# Design review: a nanobody against phosphoenolpyruvate–glycerone phosphotransferase

The starting design is a 124-residue nanobody modelled against helices and a neighbouring strand of a Staphylococcaceae phosphoenolpyruvate–glycerone phosphotransferase.

Target sequence: MTNIVIISHSKEIAEGTKALLNQMAGDVNVIVQGGVDGKIGTSYDHIQELINELTDDALCFYDIGSAEMNLDLAIEMYEGDQRIEKVQAPIVEGSFTAAVQLSVGSSIEQTLGELNKTFG

Starting design: EVQLVESGGRLVRTGGSLRLSCAASGFTSSIKTMGWFRQAPGKEREVVAAIDFDVGFTWHADFVKGRFTISRDNAKNTVYLQMNSLKPEDTAVYYCAAWLRRSSISGRVSSAYWGQGTQVTVSS

The predicted pose of the binder on its target:
């Protein structure tokens, strides 16, 4: 199953978003990385580790600032076989839309199509 | 197209200071984020610092925290990296990168543009 990946400057935003998706969309695989050592920020090393450990394709959502830059670098340096897609949609609304699509068996292309329709 | 030109890299002694500049030209109105990366010989490229053009949030890697400061000249499409208390471990080619606002919702291909790099060498 395609993974939903949430990268945020805030641990609370990342974990809260995961909790929302799991409650509202059910059987979706949500992986989060938020904050650095309990503080606001992003860790390139943690994002890189997360990306390198993926065993399925991923749709990645991010909040602001260096979260996108660190994600872009991790994706650029990625040498594995999974399809990793960075999505320019609001972190909560976009990931929820993706979660709903994936939960009903939509392909990654169908999910991206719906995201583009809604947020493009 | 966006073109990035780094400048200011040179030889400095341990403990010294240096200011790098990155000037952006071309289709610069869509720049969302700019940042600095570095790559030492035989090592992987690593992110040093970034600045978000929309909110103005700045971020610095832990290994440069307290020593390097990213900043932006609001009147120009130029970002700076002020490098203080330089160590031999800071020796690298420093690259500027810019991320543009996307015209599409997604893609694995980064929208980043890269400069040619500027060499910083810190001697003992």
């Amino acid at each position: 199953m395609t993974n939903i990946v949430i990268i945020s400057h805030s641990k609370e935003i990342a974990e809260g978003t995961k909790a929302l998706l799991n409650q509202m969309a059910g059987d979706v695989n949500v992986i989060v990385q938020g904050g650095v050592d309990g503080k606001i920020g992003t860790s390139y090393d943690h994002i890189q580790e997360l990306i390198n450990e993926l065993t399925d394709d991923a749709l990645c959502f991010y909040d602001i600032g260096s979260a996108e830059m660190n994600l872009d670098l991790a994706i650029e340096m990625y040498e594995g076989d999974q399809r990793i897609e960075k999505v320019q949609a609001p972190i909560v609304e976009g990931s929820f839309t993706a979660a709903v699509q994936l939960s009903v068996g939509s392909s990654i292309e169908q999910t991206l199509g719906e995201l583009n329709k809604t947020f493009g | 197209e966006v073109q990035l030109v780094e400048s200011g890299g040179r030889l400095v002694r341990t403990g010294g200071s240096l200011r790098l500049s990155c000037a952006a030209s071309g289709f610069t109105s869509s720049i969302k984020t700019m940042g600095w990366f570095r790559q030492a010989p035989g090592k992987e490229r690593e992110v040093v610092a970034a600045i978000d053009f929309d909110v103005g949030f700045t971020w610095h890697a832990d290994f440069v925290k307290g020593r390097f400061t990213i900043s932006r000249d609001n009147a120009k499409n130029t970002v700076y990296l002020q490098m203080n208390s330089l160590k031999p471990e800071d020796t690298a080619v420093y690259y500027c990168a810019a991320w543009l606002r996307r015209s599409s919702i997604s893609g694995r291909v980064s929208s980043a543009y890269w400069g040619q790099g500027t060499q910083v060498t810190v001697s003992s």

Numbering runs sequentially along each chain and follows no antibody scheme. Structures and outcomes are computed, not measured: changes in binding express how a structure prediction model rates each variant's interface.

On the helices, the binder's Thr33 and Ala50 rest against target Met69, and its Trp99 against target Asp72. From the framework, Phe37 and Val47 cover target Leu73, Val47 also meets target Tyr44, and Arg45 forms a salt bridge with target Glu76. CDR3 follows the strand, its Ile105 and Gly107 making backbone hydrogen bonds with target Gln88 and Lys86.

## W59N

Trp59 in CDR2, which only grazes target Asn70, becomes a small, polar asparagine. Predicted affinity falls. The variant cannot be placed reliably, so its contacts are unknown, though the position may need more bulk. Trp59 stays.

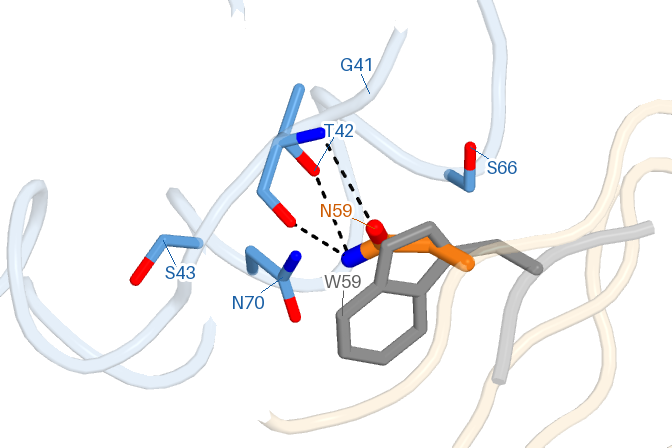
W59N near target Ser43, Ser66 and Asn70, with the old side chain gray, the new one orange and target residues blue. Each close-up shows one of several predicted models, with close polar atoms joined by dashes; the text goes by what most predictions agree on, which may be fewer bonds.

## I105L

Leucine replaces Ile105 of CDR3, whose side chain lies against target Gln88, Leu115, Asn116 and Phe119. The mutation is predicted to be damaging and is dropped. No dependable binding geometry emerges; possibly isoleucine's branch near the backbone suits both this patch and the extended conformation needed for strand pairing.

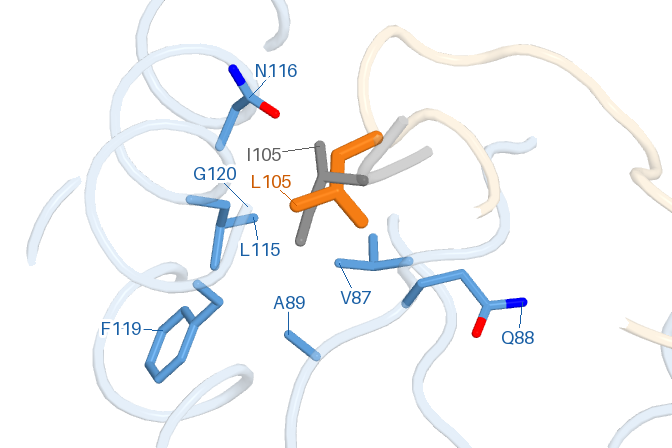
I105L among target Gln88, Leu115, Asn116 and Phe119.

## W59Y

The binder's Trp59, with its faint contact to target Asn70, becomes tyrosine. Predicted affinity rises sharply, and this becomes the working design. Tyr59 lies against target Tyr44 and Leu73, suggesting that a single aromatic ring fits this hydrophobic surface better than the larger indole. Elsewhere, binder Lys32 gains a salt bridge with target Asp72, while also approaching the like charge of target Lys86.

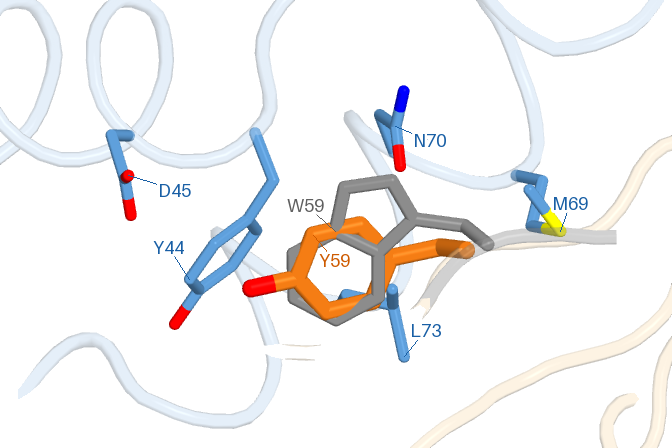
W59Y, with the old binder laid onto the new pose, near target Tyr44, Asn70 and Leu73.

## R108S

Arg108 in CDR3 brushes target Glu85 and is shortened to serine. Computed binding is essentially unchanged. Serine makes the same marginal contact, so the positive charge seems to add little here. The working design keeps Arg108.

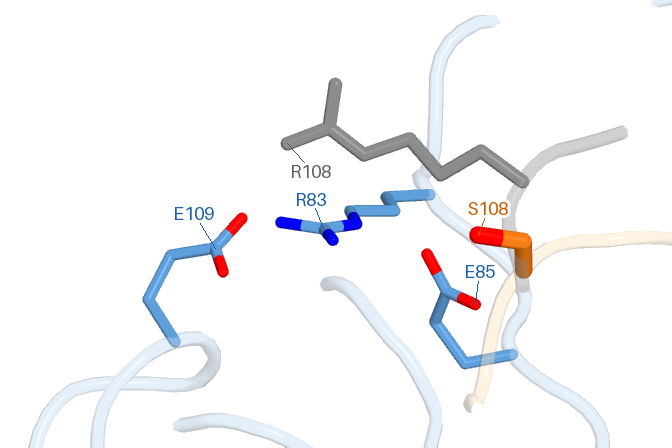
R108S beside target Arg83, Glu85 and Glu109.

## Y59L

Leucine takes the place of binder Tyr59, which contacts target Tyr44 and Leu73. The predicted effect is negative. Leu59 still meets target Tyr44 but loses Leu73, which suggests that hydrophobicity without the ring's reach is insufficient. Tyrosine is retained.

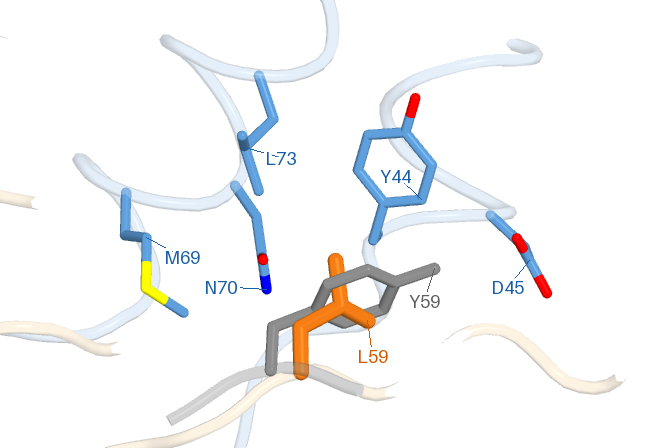
Y59L facing target Tyr44 and Leu73.

## S106T

Ser106 of CDR3, in slight contact with target Lys86, gains a methyl group as threonine. The mutation is predicted to be tolerated, with no clear gain, and is not carried forward. Thr106 has no consistent target contact, which may be why it matters so little.

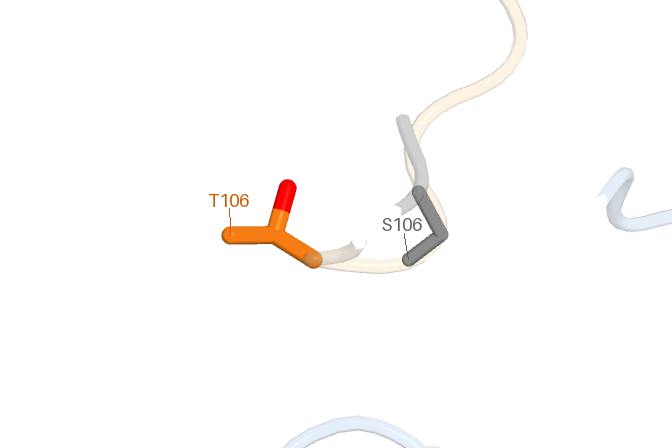
S106T, with the old binder laid onto the new pose and no target residue near enough to draw.

## R102L

Arg102 in CDR3 becomes leucine. The arginine rests on target Lys86 and hydrogen-bonds to its backbone, bringing like charges together. Predicted affinity increases, and Leu102 joins the working design. It lies along target Lys86 and Gln88, while binder Ile105 gives up its packing against the latter. Relief of charge repulsion, together with nonpolar contact along these long side chains, probably outweighs the lost hydrogen bond.

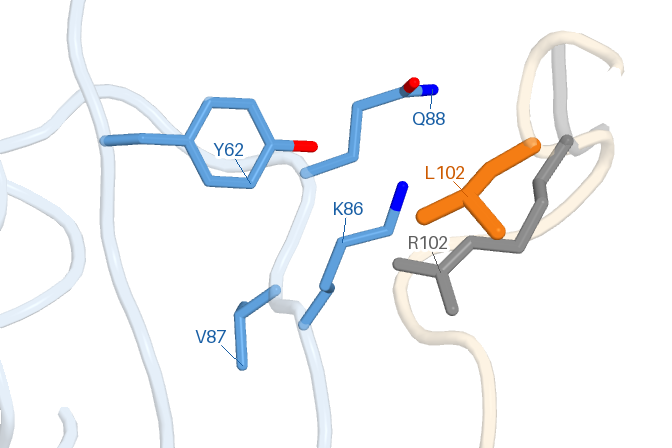
R102L alongside target Tyr62, Lys86, Val87 and Gln88.

## T58K

Thr58 in CDR2, at the fringe of target Met69, becomes lysine. Predicted affinity holds roughly steady. The lysine is just as peripheral, and although binder Asp52 gains contact with target Gly65, this brings no evident benefit. Thr58 remains.

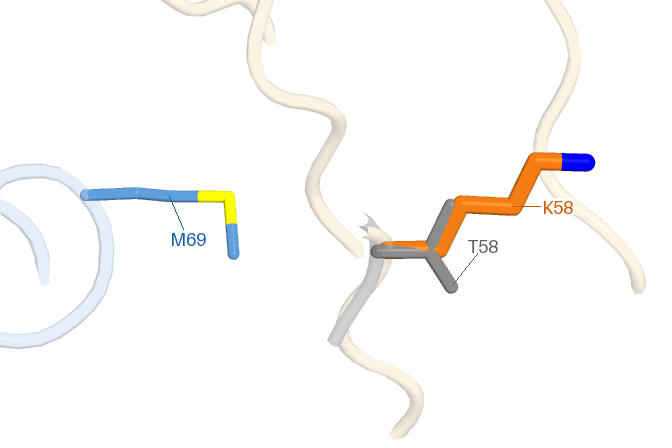
T58K near target Met69.

## Y59A

Alanine removes the ring that binder Tyr59 sets against target Tyr44 and Leu73. Computed binding goes down steeply, so Tyr59 stays. Ala59 only skims target Met69 and Asn70. Binder Ser104 gains a backbone hydrogen bond to target Gln88, but the framework loses the contacts of its Phe37 and Arg45 with target Glu76 and of its Val47 with target Met77. The ring may therefore help seat the whole framework face.

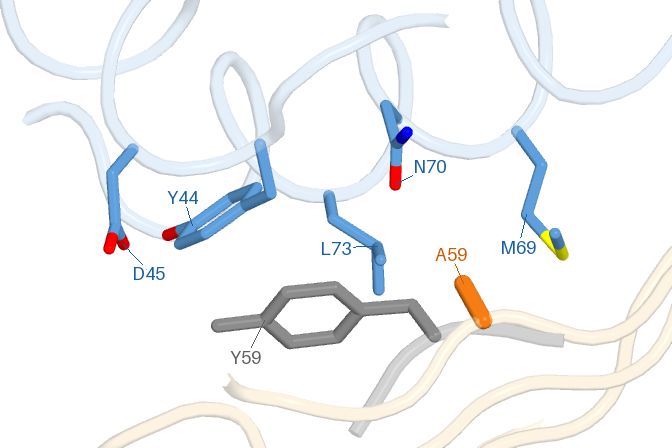
Y59A with target Tyr44, Met69, Asn70 and Leu73.

## A50W

Ala50 in CDR2 sits against target Met69 and Leu73 and is enlarged to tryptophan. The mutation is predicted to be severely damaging and is discarded. The variant has no trustworthy placement on the target; a plausible reading is that a space suited to a methyl group cannot hold an indole.

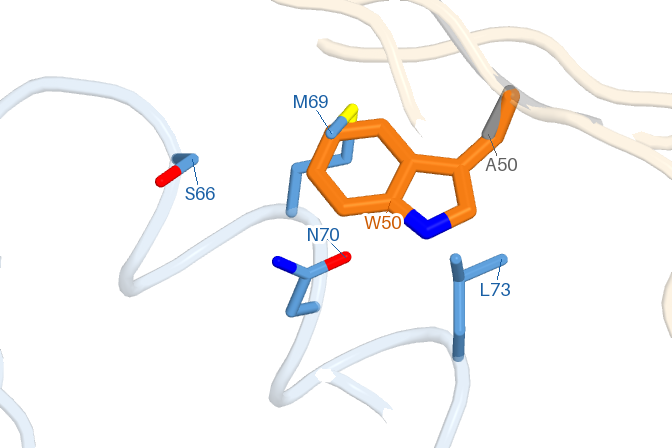
A50W, laid onto the earlier design's pose, by target Ser66, Met69, Asn70 and Leu73.

## S106T with Leu102 present

Threonine again replaces binder Ser106, which now lightly touches target Glu85, Lys86, Val87 and Leu112. The predicted effect is neutral. Thr106 settles against target Leu112, apparently too small a gain to matter, and the working design keeps serine.

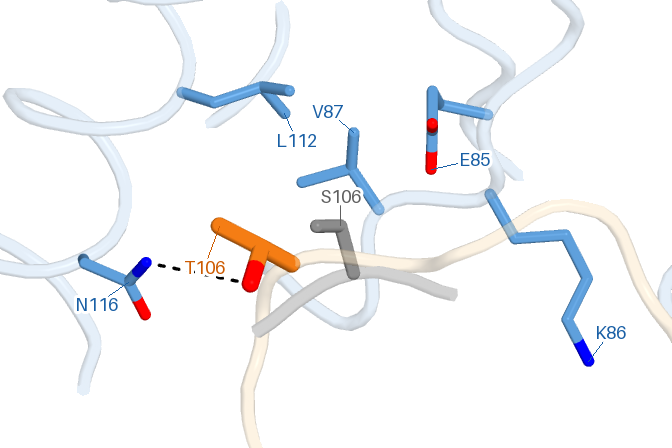
S106T near target Glu85, Lys86, Val87 and Leu112.

## Y59W

Binder Tyr59, lying against target Tyr44 and Leu73, reverts to tryptophan. Predicted affinity decreases greatly, and tyrosine is kept. Trp59 meets target Tyr44 and Asn70 but misses Leu73, and binder Trp114 loses its hydrogen bond to target Glu76. New contacts from the binder's Asp52, Ser104 and Gly107 do not compensate. Spanning target Tyr44 and Leu73 appears to count for more than sheer size.

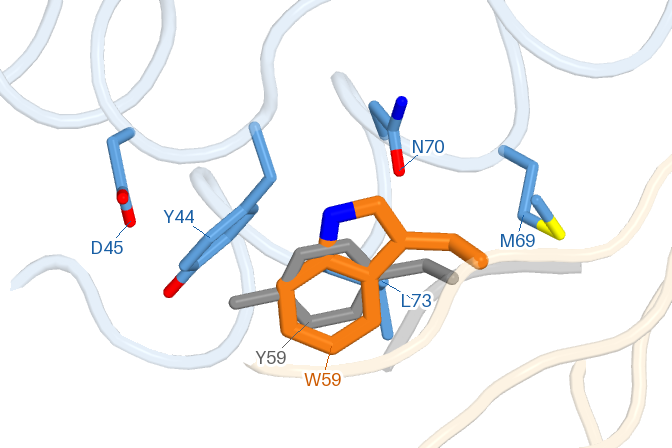
Y59W opposite target Tyr44, Asn70 and Leu73.

## A50R

Arginine replaces binder Ala50 at its contact with target Met69 and Leu73. The predicted effect is strongly negative, and alanine stays. The modelled complex is too uncertain to show new contacts. As with tryptophan, crowding is a likely cause, perhaps compounded by placing a charge against hydrophobic residues.

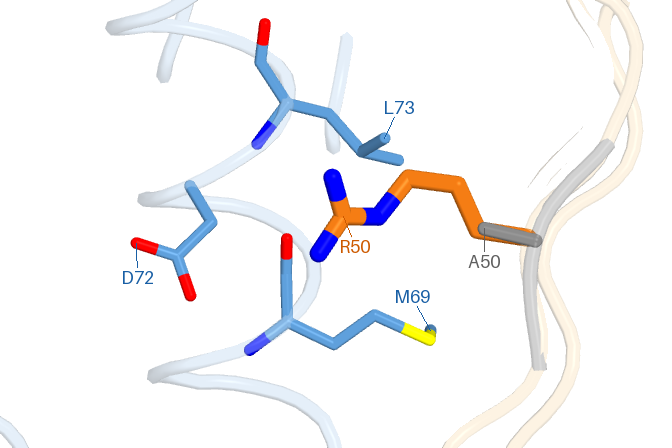
A50R, laid onto the earlier design's pose, by target Met69, Asp72 and Leu73.

## F57D

Phe57 in CDR2, which covers target Gly65 and Ser66, becomes aspartate. Computed binding goes up, and Asp57 enters the working design. It stays against target Ser66 and hydrogen-bonds to that residue's backbone and to target His9. The site lies at the start of a helix, where exposed backbone amides often favor a carboxylate, which may explain the gain.

The binder's Asp52 and Val55 also close in on target Gly65. Its Lys32 leaves target Asp72 and Lys86, and its Trp114 loses the hydrogen bond to target Glu76.

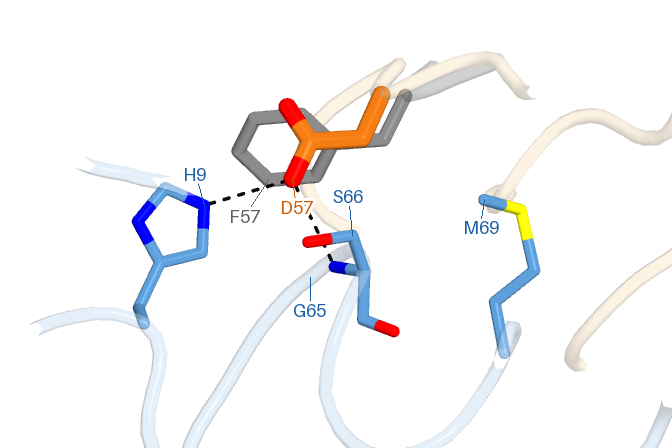
F57D beside target His9, Gly65, Ser66 and Met69.

## K32L

Lys32 in CDR1, now lying against target Glu68 in a salt bridge, becomes leucine. Predicted affinity stays about level, and lysine is retained. Leu32 only brushes target Glu68 and Lys86. The binder's Val55 loses contact with target Gly65, and its Leu102 and Gly107 lose their interactions with target Lys86, while its Ser104 gains a backbone hydrogen bond to target Gln88. The contacts do not explain why these losses cost so little.

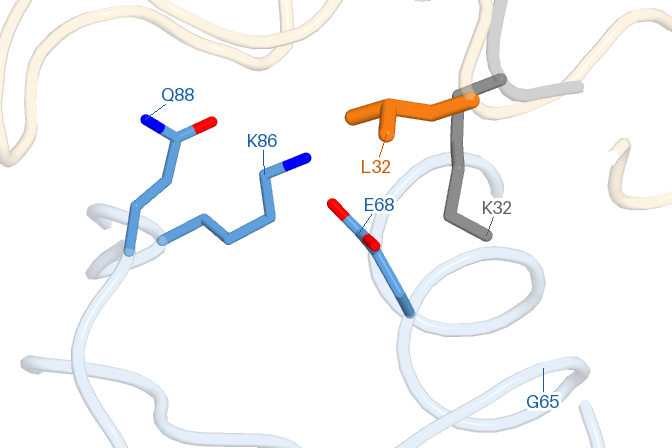
K32L near target Glu68 and Lys86.

## W59Y, R102L and F57D together

The best design carries these three mutations. Its predicted binding is far better than that of the starting design, and its interface is modelled with confidence.

Final design: EVQLVESGGRLVRTGGSLRLSCAASGFTSSIKTMGWFRQAPGKEREVVAAIDFDVGDTYHADFVKGRFTISRDNAKNTVYLQMNSLKPEDTAVYYCAAWLRLSSISGRVSSAYWGQGTQVTVSS

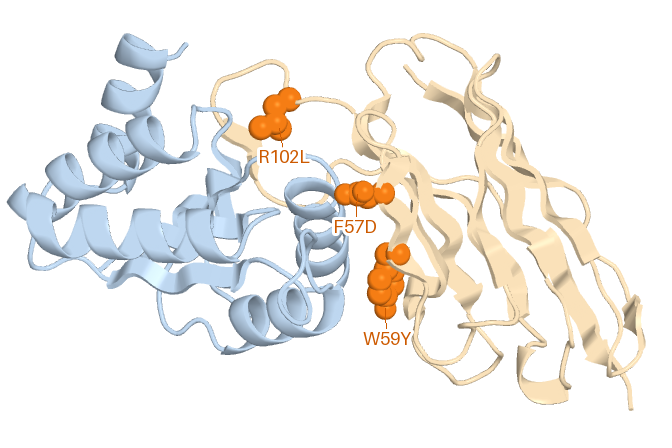
The whole final complex, target pale blue and binder pale orange, with the binder's Asp57, Tyr59 and Leu102 side chains as orange spheres.

## What this target wants from a binder

The predictions favor a close fit over the hydrophobic surface of target Tyr44, Met69 and Leu73. Tyrosine is the best residue tried at binder position 59, ahead of tryptophan, leucine, alanine and asparagine. Binder position 50 favors small alanine over bulky tryptophan or arginine. Framework Phe37 and Val47 and CDR3 Trp99 complete this face, though they are untested by mutation.

Along the target strand, the favored CDR3 pairs backbone to backbone, keeps isoleucine at 105, and offers leucine at 102 beside target Lys86. Near target His9 and Ser66, the predictions prefer a hydrogen-bonding aspartate to phenylalanine at binder position 57.

Binder positions 32, 58, 106 and 108 accept the mutations tried with little predicted effect. The predictions argue against bulk at 50, replacing Tyr59, swapping Ile105 even for its isomer leucine, and arginine at 102 next to the target's positive charge.